# Tuning a minibinder against a Desulfonatronospira response regulator receiver protein

The starting design is a helical minibinder of 69 residues that lays its third helix across a response regulator receiver protein from Desulfonatronospira.

Target: MTTSQVLFISTEDHDEQVQNMLVDYGVQVTKISSMQELKEPETKGEYSIVFLDLDLPCVSNNSIYWLRKMTGQAWIIGLSSKRYHPELKESMRSDIFAVLGKPAHSRELQYCLHSLFDLQDG

Starting binder: MSLFEELKEAVKNGDFDKAEEVIEKLFKKVPKGLGHKLFKILTLMRLNSDEVVEELLKIIEEVKKEVEN

Computed backbone of the complex, before any changes:
């Protein structure tokens, strides 16, 4: 069984709520402050899930597309302080699994993670 | 009126606040294997655009058929 790797891309401190839920799944968590850090040997690799802070200035349809390529087609969960992202049309259609608020509500996060793990079981 | 018909009506009217309320109820009723489609609906609604309405209605009907089969 391959241990799932989770990546957080955010300039904020960790989300304790996500960490607590992930402990039950036995996942490994890596946090970086920008997509550029994925070029470093210690962070480079395949990830199952990426939590991406959509408020970061580097975020665009193009950068999100490349993030999936660089992480081995990880499921991307956006974290956002904004209700709407009309600028991310391609990403919302093709690359982002879900967008959660800041802070993420525990029920939404639970449904999101369960939905992802149900897909991995199928 | 079923939750699926309420959701379709909200989407057609551009009432995304109502649509989110209905989707929250649907999460409690649909199999977890269909959760990804509910998240797809929520994600597309983040575009706040009339151009996704037909795509949303199509996904909603797909979920309804899977539940009602």
């Amino acid at each position: 069984m391959t241990t799932s790797q989770v990546l957080f891309i955010s300039t904020e401190d960790h989300d304790e709520q996500v960490q607590n839920m992930l402990v039950d799944y036995g996942v490994q968590v890596t946090k970086i402050s920008s997509m550029q850090e994925l070029k470093e040997p210690e962070t480079k690799g395949e990830y199952s899930i990426v939590f991406l802070d959509l408020d970061l200035p580097c975020v665009s349809n193009n950068s999100i597309y490349w993030l999936r390529k660089m992480t081995g087609q990880a499921w991307i969960i956006g974290l956002s302080s904004k209700r709407y992202h009309p600028e991310l049309k391609e990403s919302m259609r093709s690359d982002i699994f879900a967008v959660l608020g800041k802070p993420a509500h525990s029920r939404e996060l639970q449904y999101c993670l369960h939905s992802l793990f149900d897909l991995q079981d199928g | 009126m079923s939750l699926f018909e309420e959701l379709k009506e909200a989407v057609k009217n551009g009432d995304f606040d109502k649509a989110e309320e209905v989707i929250e109820k649907l999460f409690k009723k649909v199999p977890k294997g269909l959760g990804h489609k509910l998240f797809k609906i929520l994600t597309l609604m983040r575009l706040n655009s009339d151009e996704v309405v037909e795509e949303l209605l199509k996904i909603i009907e797909e979920v309804k058929k899977e539940v009602e089969n």

Every target residue discussed is numbered 75 or above; lower numbers belong to the binder. At the centre, binder F39 sits among target F97, A98, Y111, C112 and S115, while R46 hydrogen-bonds to the backbone of a target loop at K82, R83 and H85. The flanking helices supply salt bridges: D17 and E20 to R83, E51 to K89, and E55 to R93.

All complexes here are computer models, and all outcomes are predicted rather than measured. Each candidate is built on, and compared with, the best design so far, called the incumbent.

## D17→F/F39→I

What happens when one position gains a ring and another loses one?

Prediction: The candidate ranks far lower. I39 retains F97 and A98 but no longer reaches Y111, C112 or S115, and F17 gives up the R83 salt bridge. Either loss may contribute.

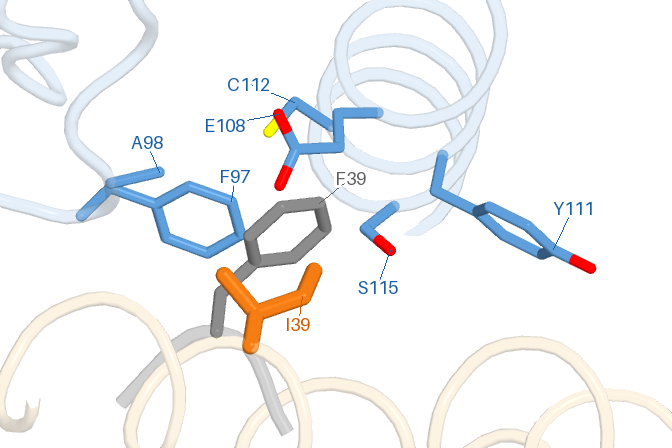
F39→I near target F97, A98, Y111 and C112, with the old side chain gray, the new one orange and target residues blue. Here and below, any dashes link polar atoms that lie close in one sampled model; only those that persist from model to model count as bonds in the text.

## D17→E/K32→P

How do a longer acid and a proline fare?

Prediction: This pair ranks higher and becomes the incumbent. E17 keeps the R83 salt bridge and adds packing. Where K32 only grazed the target, P32 rests against Y111 and H114, its backbone hydrogen-bonding to S115. Proline often suits the start of a helix and may organize the preceding loop, where V30 and P31 gain backbone hydrogen bonds to Y111.

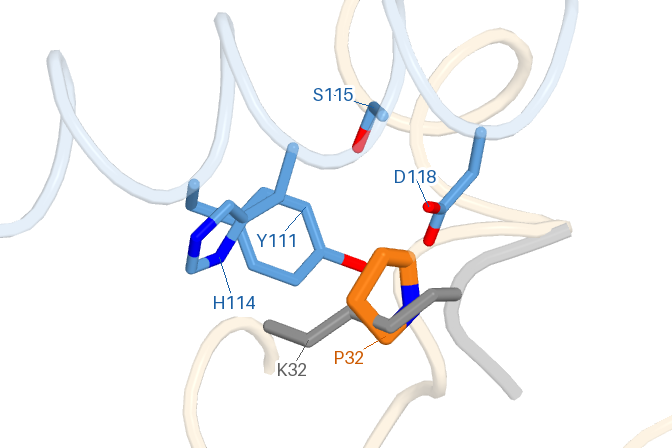
K32→P beside target Y111, H114 and S115.

## K28→E/T43→N

What follows from a charge reversal and a central amide?

Prediction: The substitutions are predicted to be advantageous, and both carry forward. E28 removes a positive charge near target R107. N43 trades threonine's contact with A98 for packing against M92 and hydrogen bonds to the I96 and F97 backbone. Reduced repulsion, the new bonds or both could explain the gain.

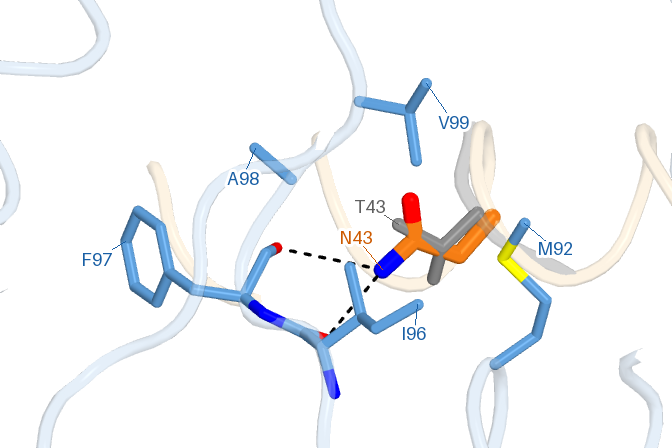
T43→N among target M92, I96, F97 and A98.

## E20→F/H36→R

Can a ring replace a salt bridge while histidine becomes arginine?

Prediction: The candidate ranks about level, so the incumbent stays. F20 lies against R83 and Y84 instead of pairing with R83's charge. R36 keeps F97 but exchanges L119 for W75. The effects may be small or may cancel.

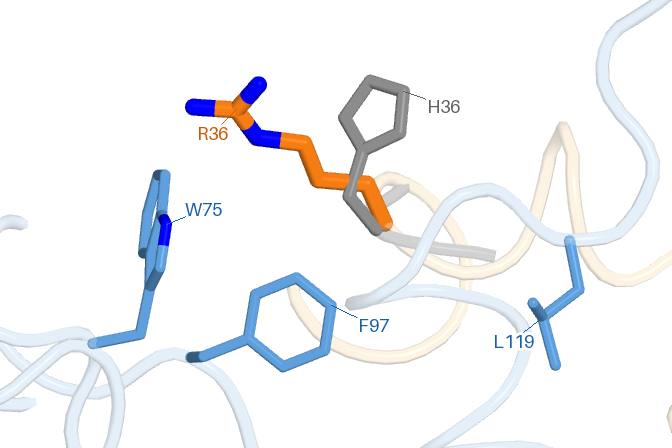
H36→R with target W75, F97 and L119.

## F27→R/L34→V/V52→F

What if three hydrophobic positions change together?

Prediction: The trio is predicted to be tolerated, without displacing the incumbent. R27 preserves the ring's contacts with E108 and Y111 and adds a salt bridge to E108. V34 loses a faint touch on Y111, while the larger F52 settles against K89 and R93. Elsewhere, the bridge from E20 to R83 disappears, perhaps offsetting the gains.

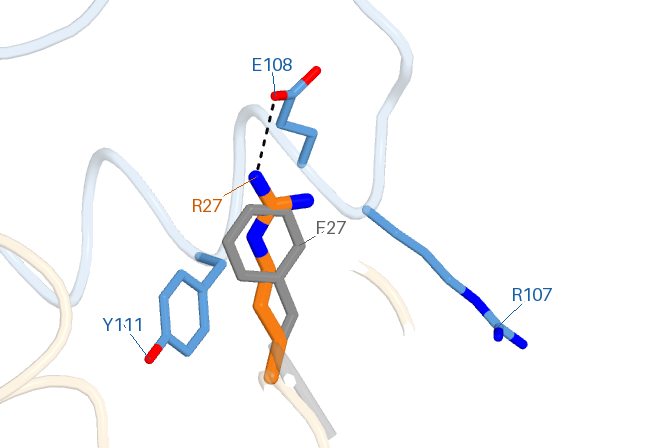
F27→R near target R107, E108 and Y111.

## F39→P/V52→D

How does the interface respond to a central proline and another acid?

Prediction: The pair is predicted to be severely damaging. P39 touches the same residues as F39, and D52 gains a salt bridge to R93, but V30 and P31 lose their hydrogen bonds to Y111. Proline lacks the backbone NH needed mid-helix, so distortion is a plausible cause.

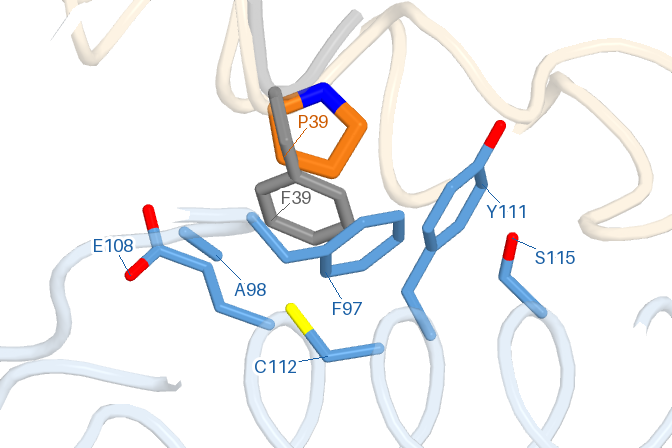
F39→P facing target F97, A98, Y111 and C112.

## E20→F/K40→R/L42→Q

Does F20 fare differently in new company?

Prediction: The candidate ranks higher and takes over as incumbent. F20 again swaps a salt bridge for packing against R83 and Y84, and F16 and E17 also engage Y84. R40 hydrogen-bonds to the R93 backbone despite their like charges, where K40 had no lasting contact. Q42 loses a marginal contact with E108. No single substitution can claim the credit.

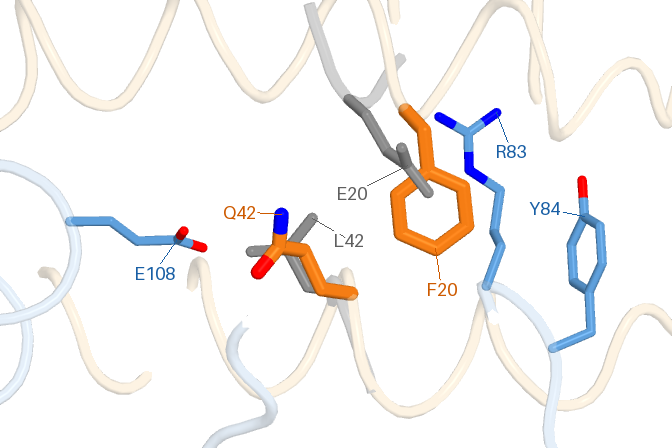
E20→F/L42→Q with target R83, Y84 and E108.

## V30→I/R40→H

What do a bulkier loop residue and a histidine bring?

Prediction: The ranking is essentially unchanged, and the incumbent remains. I30 bonds to Y111 through its backbone, as valine does. H40 leans on R93 without arginine's hydrogen bond or like charge, suggesting that the bond is replaceable.

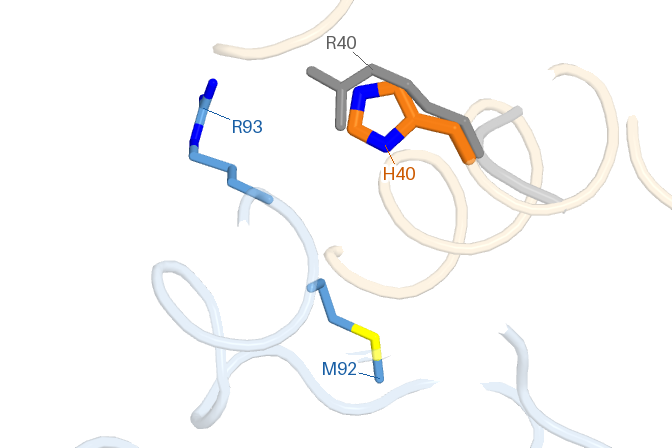
R40→H beside target M92 and R93.

## F20→I/F27→Y/E51→Y

What comes of redistributing the aromatic side chains?

Prediction: This candidate ranks much lower, and its pose shifts. I20 loses R83 and Y84, its neighbours F16 and E17 lose contacts with Y84, and Y51 forfeits the K89 salt bridge. Y27 adds R107 and E108 to its Y111 contact, which apparently cannot make up for the loosened hold on the target loop.

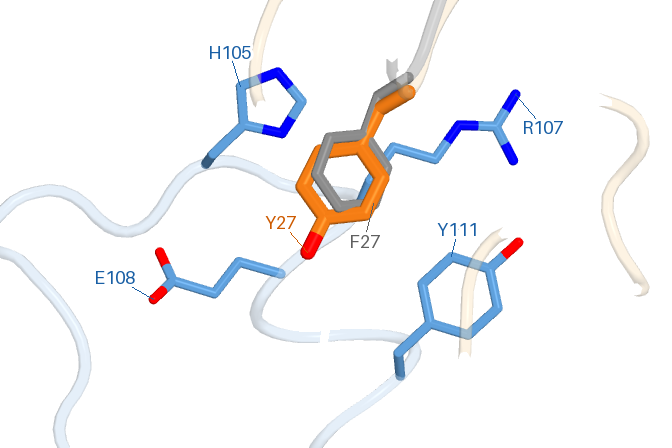
F27→Y near target R107, E108 and Y111, with the old binder laid onto the new pose.

## E28→A/L38→R

Do residues that merely brush the target matter?

Prediction: These substitutions are predicted to be damaging. A28 drops a faint contact with R107. R38 presses against Y111 more than leucine does, but F27, V30 and P31 all lose interactions with that tyrosine. The long arginine may crowd out its established partners.

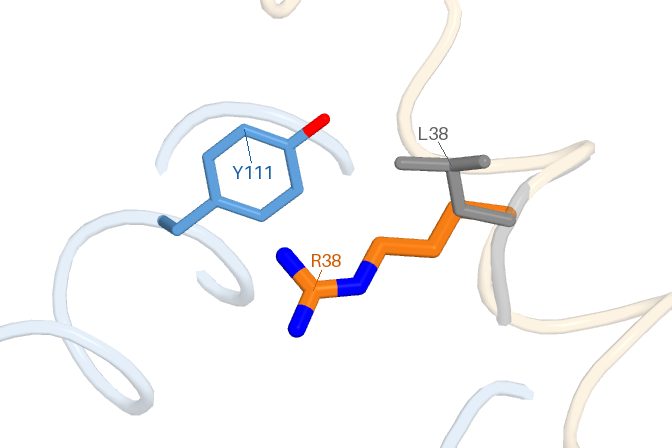
L38→R beside target Y111.

## P32→M/E55→R

How do a flexible methionine and a reversed charge compare?

Prediction: They rank lower than the incumbent. M32 still meets Y111 and H114 but lacks the backbone hydrogen bond to S115. R55 turns a salt bridge with R93 into a meeting of positive charges. Both changes are plausible costs.

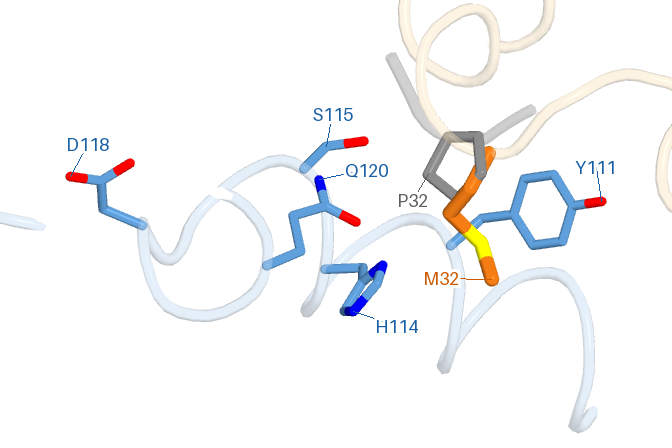
P32→M near target Y111, H114 and S115.

## F27→L/L44→E

What if a ring becomes leucine and an acid faces R93?

Prediction: The combination is predicted to be damaging. L27 keeps contact with Y111, and E44 adds a salt bridge to the existing packing against R93, while R40 loses its bond there. The contacts alone do not explain the drop; partly burying a carboxylate may cost more than the bridge repays.

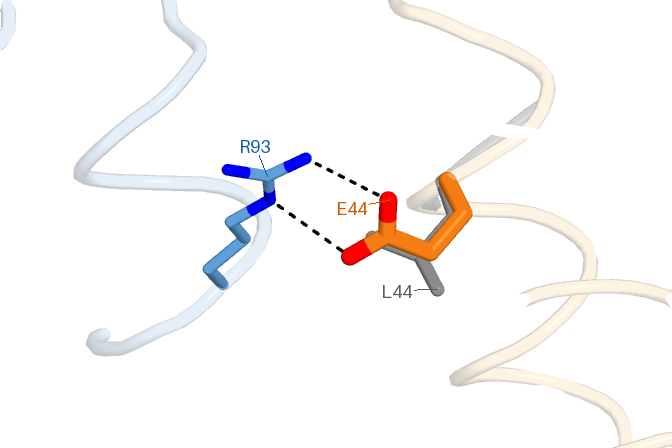
L44→E beside target R93.

## F27→L/E28→D

How does L27 do alongside a shorter acid?

Prediction: This pair is predicted to be tolerated, and the incumbent stands. L27 again contacts Y111, and D28 turns a glancing contact with R107 into a salt bridge. That points to E44 as the previous candidate's problem, unless D28 masks a cost of L27.

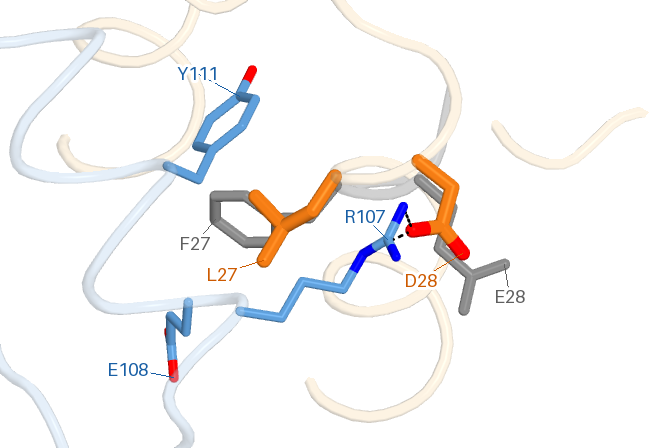
F27→L/E28→D with target R107, E108 and Y111.

## E28→K/E55→D

What happens when lysine returns and another acid shortens?

Prediction: The candidate ranks about the same and is not adopted. D55 maintains the R93 salt bridge. K28 makes no persistent contact, so its original closeness to R107 does not recur, which may be why the positive charge is acceptable here.

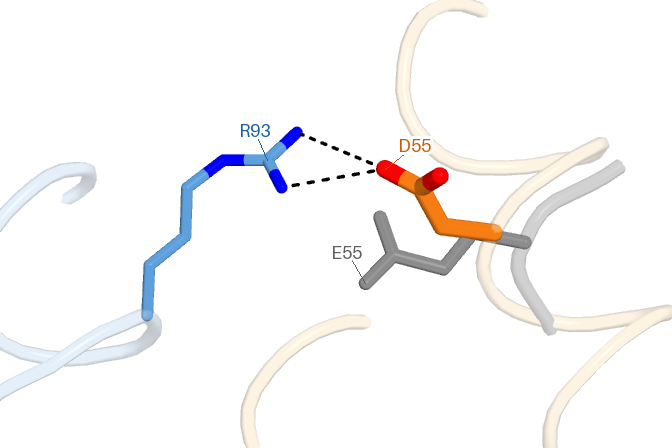
E55→D beside target R93.

## E28→W/N43→V/R46→D

What results from recasting three polar side chains?

Prediction: The design ranks lower. W28 gains packing against R107. V43 touches M92 and A98, but its side chain cannot reproduce asparagine's hydrogen bonds. D46 bonds with H85 yet loses arginine's links to the R83 and V99 backbone. The lost backbone bonds are a likely cause, though the positions cannot be separated.

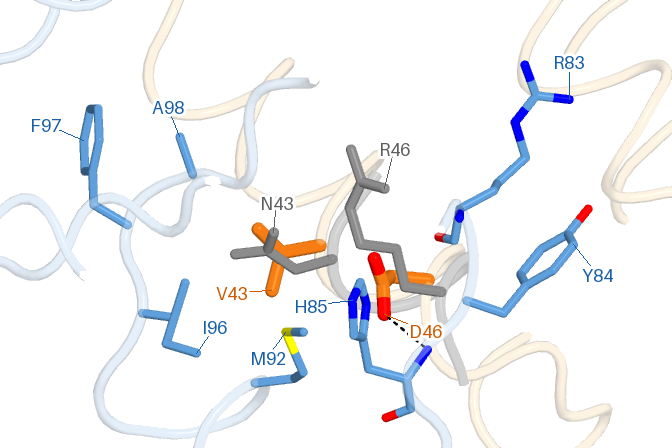
N43→V/R46→D among target R83, H85, M92, I96 and F97.

## E24→F/L47→I

Does an extra ring, paired with a leucine isomer, alter the ranking?

Prediction: The pair is predicted to be tolerated, leaving the incumbent in place. F24 reaches H105 from a previously unengaged position, and I47 adds R93 to leucine's K89 and M92. These added contacts bring no evident benefit.

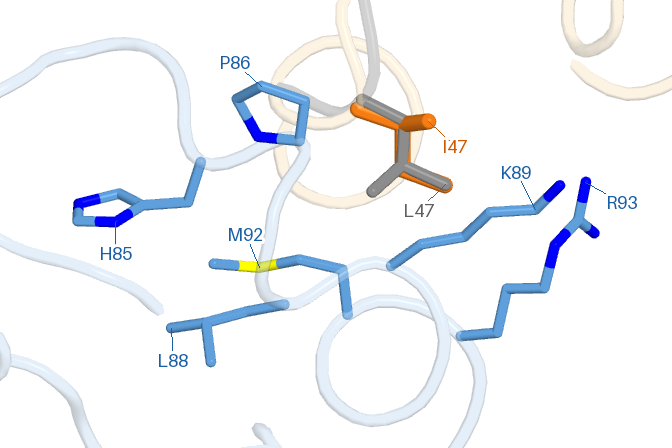
L47→I near target K89, M92 and R93.

## F16→Y/E51→Q

What is the effect of adding a hydroxyl and removing a charge?

Prediction: The candidate ranks level with the incumbent, which is retained. Y16 lies against Y84 as phenylalanine does. Q51 loses the K89 salt bridge, suggesting that this bridge contributes little.

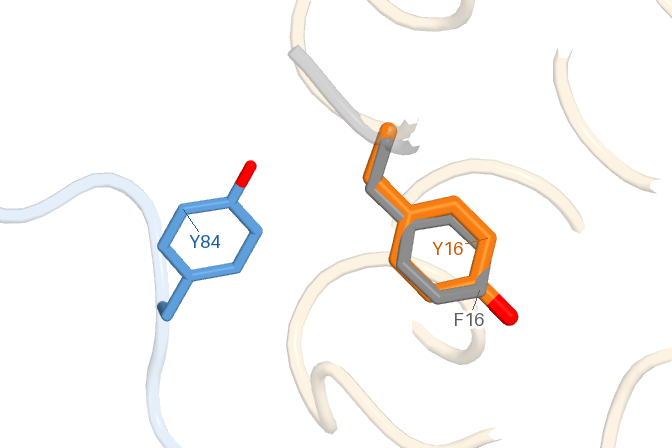
F16→Y beside target Y84.

## E17→K/R40→K

How do two lysines fare at the interface?

Prediction: They are predicted to be tolerated, with no change of incumbent. K17 loses glutamate's contacts with R83 and keeps only a backbone hydrogen bond to Y84, while K40 lets go of R93. The contacts do not explain why this costs so little.

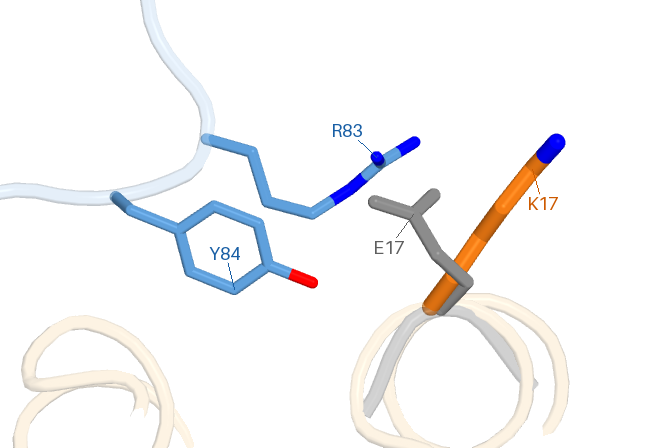
E17→K near target R83 and Y84.

## The final design

The best design carries D17→E/E20→F/K28→E/K32→P/K40→R/L42→Q/T43→N. It ranks far higher than the start, and its interface is modelled with confidence.

Final binder: MSLFEELKEAVKNGDFEKAFEVIEKLFEKVPPGLGHKLFRIQNLMRLNSDEVVEELLKIIEEVKKEVEN

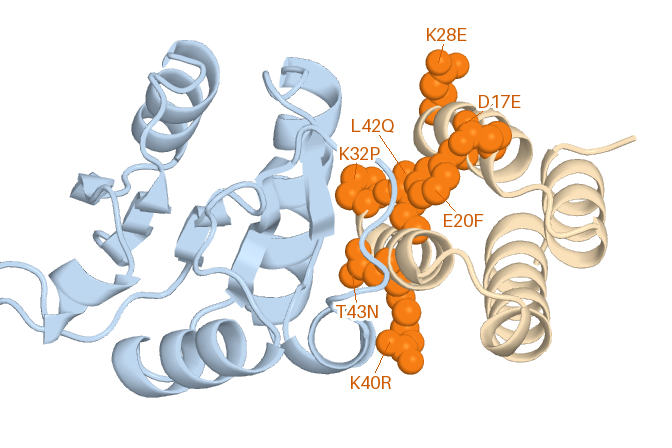
The final complex, with the target pale blue, the binder pale orange and side chains that differ from the start as orange spheres.

## What this target wants

Because substitutions come in groups, each positional preference is an inference. At the centre, the predictions favor a large hydrophobic side chain, F39, spanning target F97, A98, Y111 and C112. Further along the helix they favor hydrogen-bond donors that reach the target backbone, N43 and R46, with nonpolar L44 against R93 and leucine or isoleucine at 47 against K89 and M92.

On the flanks, they favor P32, with the preceding loop bonded to Y111, and an aromatic F20 against R83 and Y84. Either acid serves at 55, opposite R93. Binder positions 17, 27, 28, 40 and 51 accept some variety.

The predictions argue against isoleucine or proline at 39, isoleucine at 20, arginine at 38 or 55, glutamate at 44, and giving up the backbone-directed hydrogen bonds of 43 and 46.